# Nanobody substitutions at a thioredoxin interface

The target is thiol reductase thioredoxin from Bacillaceae.

Target sequence: MNEWTREKLLEEIEGEETLSVVYFYTPMCGTCGLASKMLNITKELFPNLVFGQIDVNYARELALKWEIESVPCVIVFYKGKLLEKKYALQSVEHLYHWFNELQSKIN

Starting nanobody, numbered sequentially rather than by an antibody scheme: QVKLEESGGGSVQAGGSLRLSCAASGHIYRILFMGWFRQVPGKEREGVARIKAADGITWYADSVRDRFTISQDNAKNTVYLQMNSLKLEDTAIYYCTLDYRSSSSDRGVRFVWGQGTQVTVSS

Nothing here was measured; all structures and effects on binding are model predictions.

## Step 1

Binder arginine 101, a CDR3 residue with no persistent target contact, is changed to tyrosine. The variant ranks better and becomes the current lead. Tyr101 makes no lasting contact either, but binder Arg45 gains a salt bridge to target Glu61, and binder Arg50 and Val109 settle against target Asn57 and Thr26, respectively. Val109 also loses its packing against target Val71. Any benefit appears indirect.

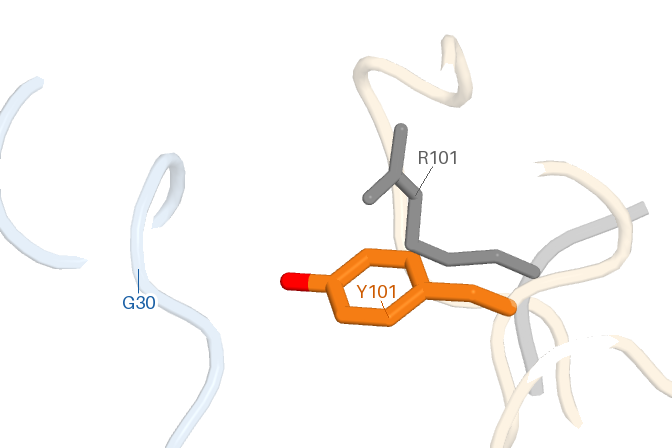
Arginine 101 (gray) to tyrosine (orange), with target Gly30 (blue). The close-ups each come from a single predicted structure, whose polar contacts are dashed; a bond that most other predictions lack is treated as absent in the text.

## Step 2

In CDR1, leucine 32, which grazes target Met28, is changed to glycine. The ranking is essentially unchanged, and the current lead is kept. Gly32 has no regular partner, and binder Arg50 and Val109 lose some packing. The leucine side chain probably contributes little.

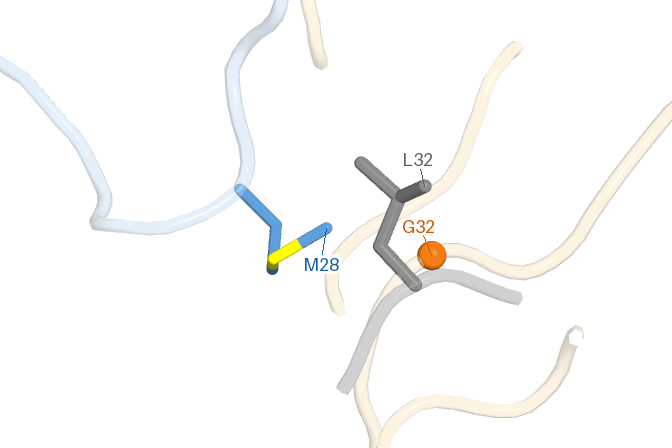
Leucine 32 to glycine, with target Met28.

## Step 3

The substitution is phenylalanine 111 to methionine, at a CDR3 position that lies against target Val56, Ile68, Glu69, Ser70 and Val71. It is predicted to destabilize the complex greatly and is discarded. Met111 retains target Val56, Ile68 and Ser70 but not Glu69 or Val71, and binder Arg45 and Arg50 also lose contacts. A slender, flexible chain probably fills this partly hydrophobic site less completely than a rigid ring.

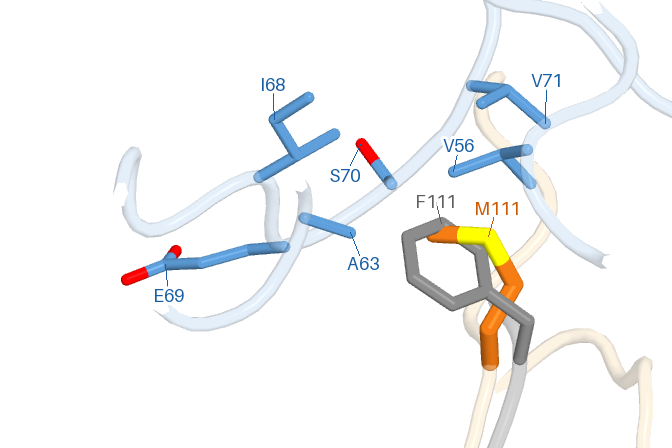
Phenylalanine 111 to methionine, with target Val56, Ala63 and Ile68 through Val71.

## Step 4

This step pairs leucine 32 to phenylalanine with phenylalanine 111 to glutamine. The leucine brushes target Met28, while Phe111 occupies the site between target Val56 and Val71. The pair ranks far worse than the current lead. No reliable binding geometry emerges, so new contacts cannot be assigned. A polar amide is plausibly a poor replacement for the ring, although the two effects are not separated.

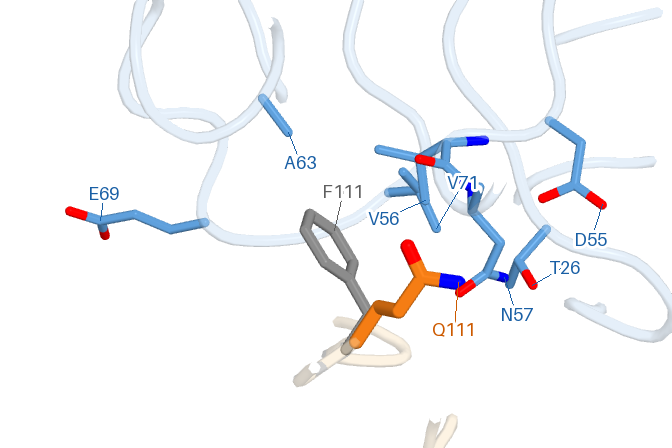
Phenylalanine 111 to glutamine, superimposed on the earlier pose, with target Val56, Glu69 and Val71.

## Step 5

Three binder residues change: arginine 50 to isoleucine in CDR2, and aspartate 99 to phenylalanine and phenylalanine 111 to aspartate in CDR3. Arg50 meets target Pro27 and Asn57 and forms a salt bridge with Asp55. Asp99 hydrogen-bonds to target Thr26 and Asn57, and Phe111 covers the site around target Val56.

Strong destabilization is predicted, and the set is rejected. The model cannot place this binder with confidence. Burying a carboxylate at position 111 is a likely cost, but removing the polar groups at 50 and 99 may also matter.

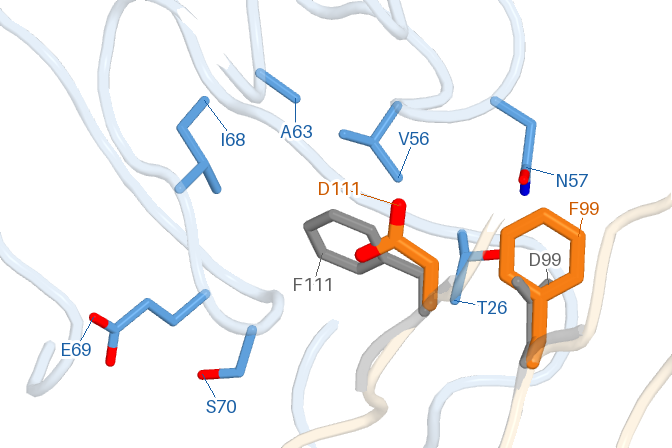
Phenylalanine 111 to aspartate and aspartate 99 to phenylalanine, overlaid on the earlier pose, with target Thr26, Val56, Asn57 and Ile68.

## Step 6

CDR3 receives aspartate 99 to serine, glycine 108 to aspartate and arginine 110 to lysine. Asp99 hydrogen-bonds to target Thr26 and Asn57, Gly108 skims target Thr31 and Ser70 through Pro72, and Arg110 lightly contacts target Glu69 and Ser70. The combination is predicted to stabilize the complex, and all three substitutions enter the current lead.

The new residues touch the same neighbors only lightly, with Asp108 also reaching target Tyr87. Binder Leu32, Phe33 and Val109 gain packing against target Met28, Thr26 and Val71, respectively, while binder Arg45 and Arg50 lose their salt bridges. Closer nonpolar packing may outweigh those ion pairs, but no single substitution can be credited.

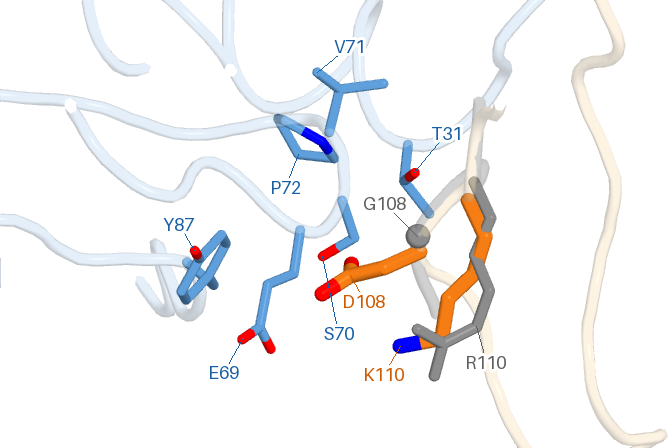
Glycine 108 to aspartate and arginine 110 to lysine, with target Thr31, Glu69 through Pro72 and Tyr87.

## Step 7

Binder leucine 32, now resting against target Met28, is changed to isoleucine. The variant ranks about level with the current lead, which stands. Ile32 keeps the same contact, suggesting that side-chain branching matters little here.

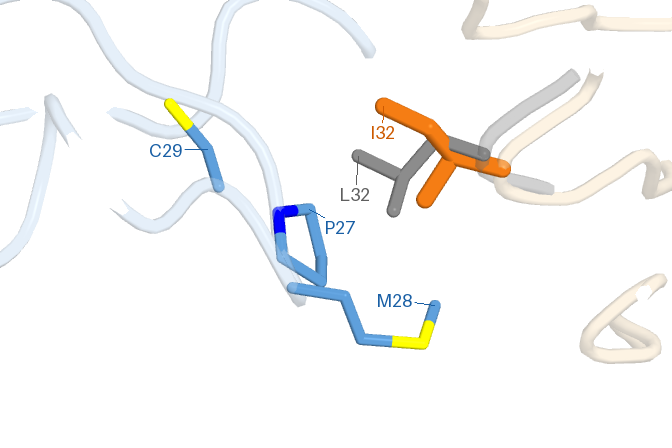
Leucine 32 to isoleucine, with target Pro27, Met28 and Cys29.

## Step 8

Phenylalanine 33 to serine removes a CDR1 ring that lies across target Thr26, Pro27 and Met28. Predicted stability is about the same, and the substitution is not adopted. Ser33 only grazes target Met28, while binder Glu44 gains contact with target Glu7. The contacts do not explain why losing the ring costs so little.

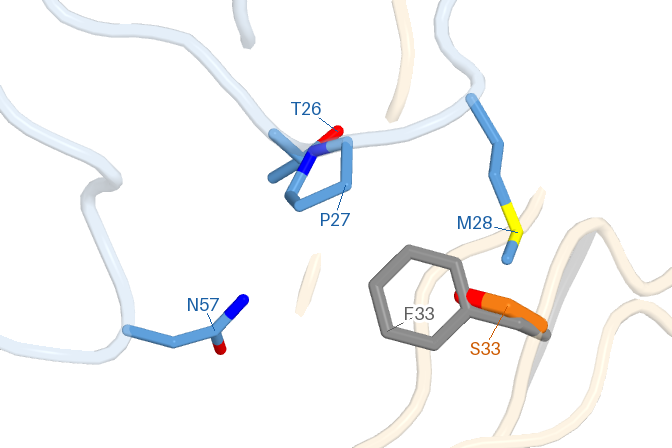
Phenylalanine 33 to serine, with target Thr26, Pro27, Met28 and Asn57.

## Step 9

The substitutions are phenylalanine 33 to valine, aspartate 108 to glutamate and phenylalanine 111 to tyrosine. Phe33 covers target Thr26 through Met28, Asp108 sits loosely near target Pro72, and Phe111 contacts target Val56 and Ile68 through Val71. This variant ranks far worse than the current lead, and its placement is uncertain. Because position 33 tolerates serine, suspicion falls more on the tyrosine hydroxyl, which may lack room or a partner, though a contribution from the other changes remains possible.

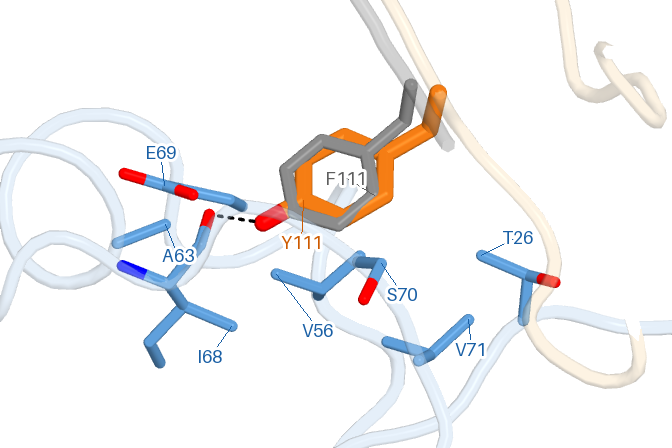
Phenylalanine 111 to tyrosine, with target Val56, Ala63 and Ile68 through Val71.

## Step 10

In CDR3, valine 109 is changed to phenylalanine. The valine nestles against target Cys29 and Val71 and shares a backbone hydrogen bond with the latter. The substitution is predicted to destabilize the complex severely and is dropped. The model finds no dependable pose. The ring is probably too large for a position where the two backbones approach so closely.

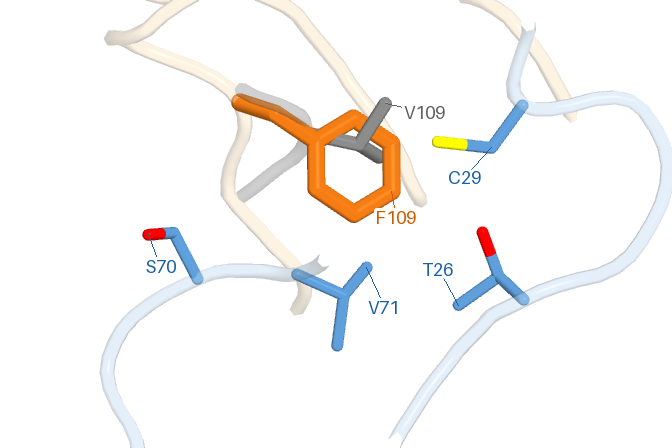
Valine 109 to phenylalanine, superimposed on the earlier pose, with target Thr26, Cys29, Ser70 and Val71.

## Step 11

This step combines arginine 50 to isoleucine, aspartate 108 to tyrosine and phenylalanine 111 to methionine. Arg50 leans on target Pro27, Asp108 brushes the surface around target Pro72, and Phe111 fills the site beside target Val56. The variant ranks far worse, leaving the current lead in place. Its geometry is too uncertain to interpret. Met111 alone is strongly unfavorable in step 3 and could suffice, so little can be inferred about the other substitutions.

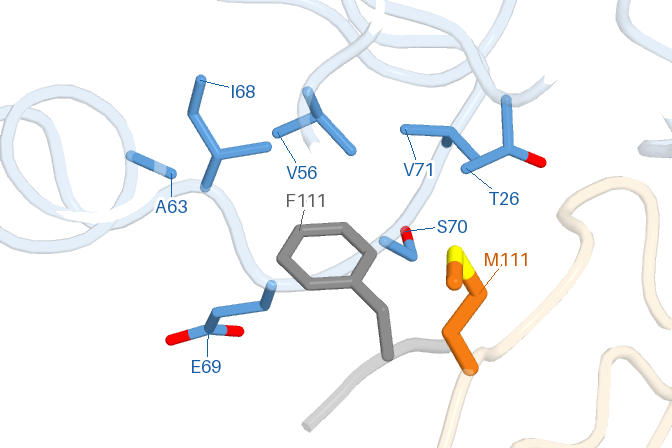
Phenylalanine 111 to methionine, with target Thr26, Val56 and Ile68 through Val71.

## Step 12

Two binder rings are replaced, phenylalanine 33 to valine and phenylalanine 111 to leucine. The first contacts target Thr26 through Met28, the second target Val56 and Ile68 through Val71. A large destabilization is predicted, and neither substitution is kept.

Val33 retains only target Met28. Leu111 contacts target Val56, Ser70 and Val71 and adds a backbone hydrogen bond to Glu69, but no longer packs against Ile68. Binder Leu32 and Trp113 also lose packing. Given the tolerance at position 33, the likelier cause is that leucine, although hydrophobic, lacks the ring's reach.

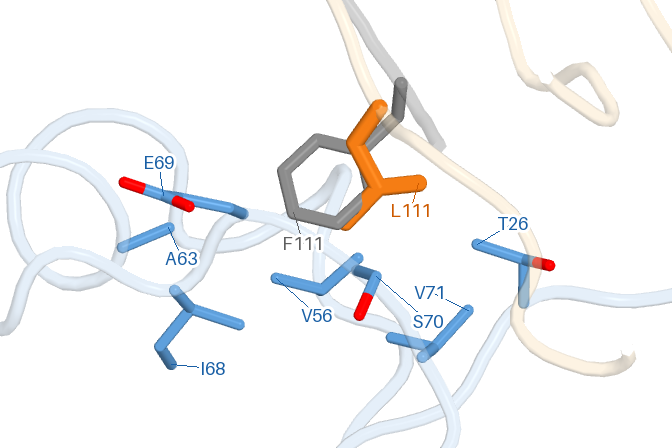
Phenylalanine 111 to leucine, with target Val56, Ala63 and Ile68 through Val71.

## Step 13

Binder serine 99, in light contact with target Thr26 and Asn57, is changed to leucine. The variant ranks worse and is set aside. The nanobody adopts a different pose, with Leu99 against target Ile41, Leu45 and Val92. The larger, nonpolar side chain may fit poorly beside its original polar neighbors and favor another surface.

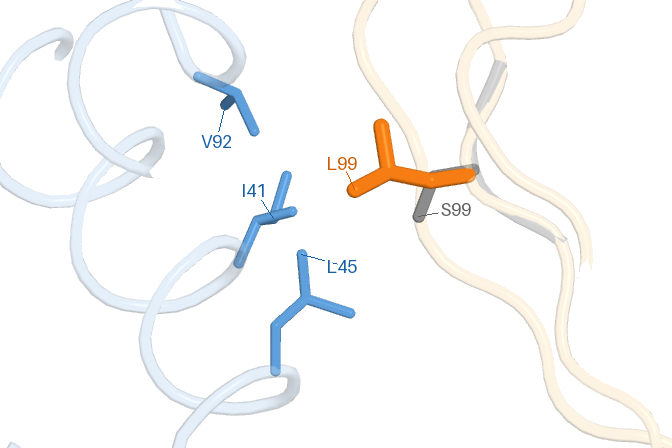
Serine 99 to leucine, with the earlier binder overlaid on the new pose beside target Ile41, Leu45 and Val92.

## Step 14

Phenylalanine 33 to tryptophan is combined with serine 102 to alanine. Phe33 lies on target Thr26 through Met28, whereas Ser102, in CDR3, has no consistent target partner. The pair ranks better and becomes the current lead.

Trp33 rests against target Pro27, Met28 and Asn57 and hydrogen-bonds to the Pro27 backbone, while binder Val109 gains packing against target Thr26. Ala102 remains without a steady contact. The indole offers both a broad face and a hydrogen-bond donor, a plausible source of the gain, although it is not tested alone.

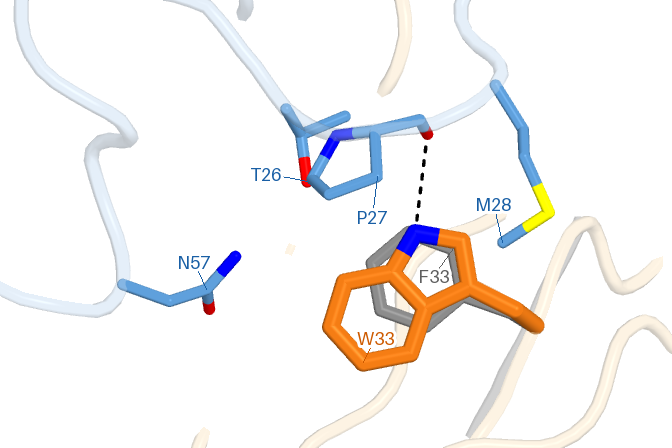
Phenylalanine 33 to tryptophan, with target Thr26, Pro27, Met28 and Asn57.

## Step 15

CDR3 receives threonine 97 to aspartate, arginine 107 to proline and aspartate 108 to threonine. Thr97 grazes target Asn57, Arg107 lies against target Thr31 and hydrogen-bonds to it through its own backbone, and Asp108 skims the region around target Pro72. The set is predicted to destabilize the complex greatly and is rejected. No trustworthy pose is obtained. Proline restricts the backbone and lacks an amide hydrogen, so it may disrupt the bond to target Thr31, but its effect is not isolated.

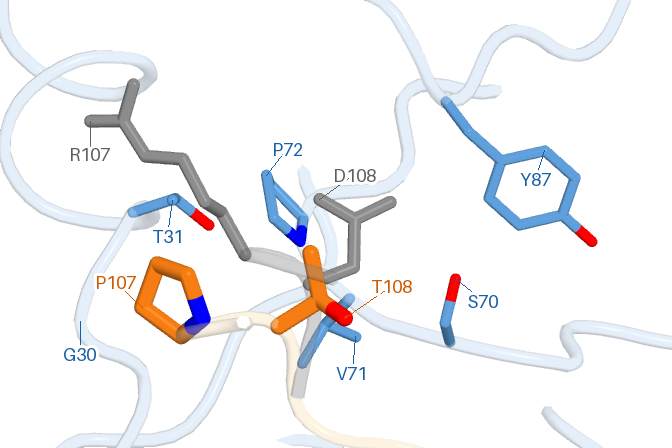
Arginine 107 to proline and aspartate 108 to threonine, with target Gly30, Thr31, Pro72 and Tyr87.

## Step 16

The substitutions are tryptophan 59 to methionine in CDR2, valine 109 to leucine and phenylalanine 111 to serine. Trp59 just reaches target Tyr58, Val109 contacts target Thr26, Cys29 and Val71, and Phe111 spans target Val56 and Ile68 through Val71. Against the current lead, the variant ranks far worse, and the model settles on no clear arrangement. Loss of the ring at 111 is a likely cause, perhaps compounded by crowding at 109.

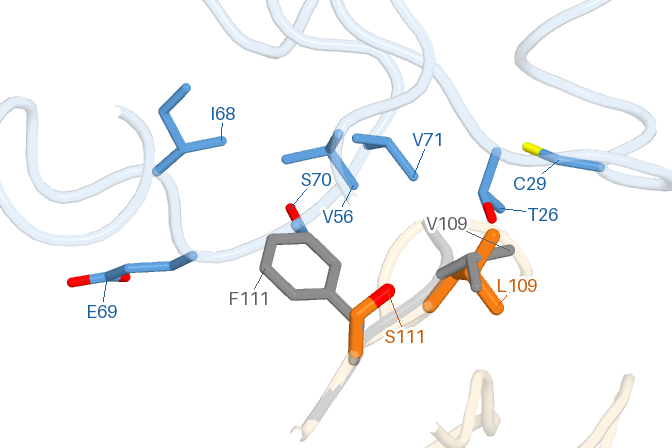
Phenylalanine 111 to serine and valine 109 to leucine, overlaid on the earlier pose, with target Cys29, Val56, Ile68 and Val71.

## Step 17

Arginine 107 to asparagine accompanies valine 109 to aspartate. Arg107 engages target Thr31, while Val109 sits among target Thr26, Cys29 and Val71 and bonds to the Val71 backbone. The model predicts a large destabilization, so the current lead is retained. New contacts cannot be assigned reliably. Aspartate probably pays a high price for shedding water in the snug site that valine occupies, though Asn107 may contribute.

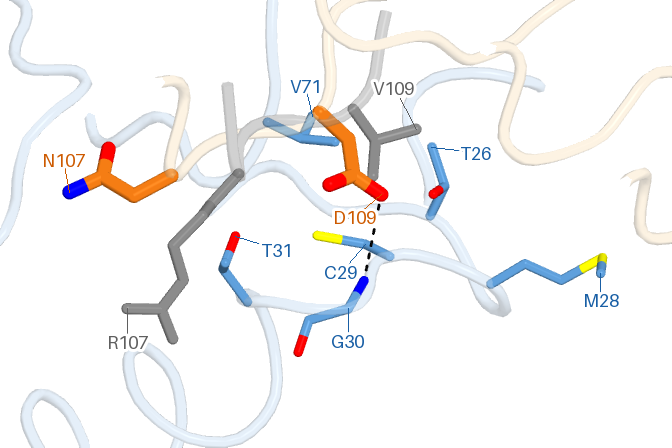
Valine 109 to aspartate and arginine 107 to asparagine, with target Thr26, Cys29, Thr31 and Val71.

## Final design and target preferences

The best design is that of step 14, which ranks far better than the starting nanobody. It carries the new residues Trp33, Ser99, Tyr101, Ala102, Asp108 and Lys110.

Final sequence: QVKLEESGGGSVQAGGSLRLSCAASGHIYRILWMGWFRQVPGKEREGVARIKAADGITWYADSVRDRFTISQDNAKNTVYLQMNSLKLEDTAIYYCTLSYYASSSDRDVKFVWGQGTQVTVSS

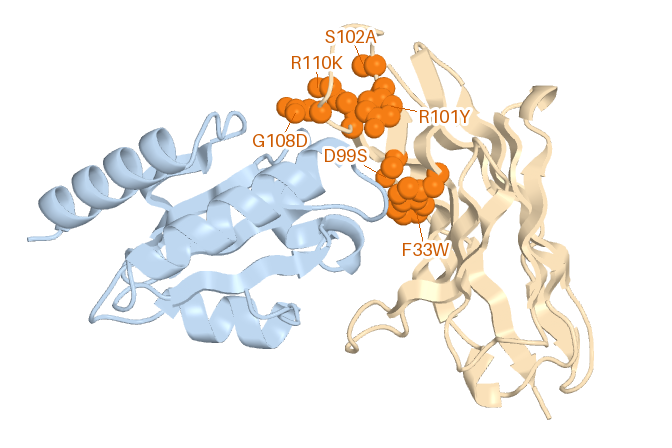
The final complex, with the target pale blue, the binder pale orange and side chains that differ from the start as orange spheres.

The predictions favor an interface anchored by binder Phe111 and Val109. Position 111 suits a plain aromatic ring against target Val56 and Ile68 through Val71: every variant replacing it ranks far worse, although only methionine is tested alone. Position 109 suits a compact nonpolar side chain beside target Cys29 that allows backbone pairing with Val71.

Around this core, the favored design has binder Trp33 bonded to target Pro27, a small polar residue at 99, and the binder Arg107 backbone engaging target Thr31. Binder framework residues Phe37 and Trp113 contact the target helix around Asn57 but are never varied. Binder position 32 is permissive, and individual salt bridges appear dispensable. The predictions argue against replacing Phe111, adding bulk at 99 or 109 and, less certainly, placing charge at 109 or proline at 107.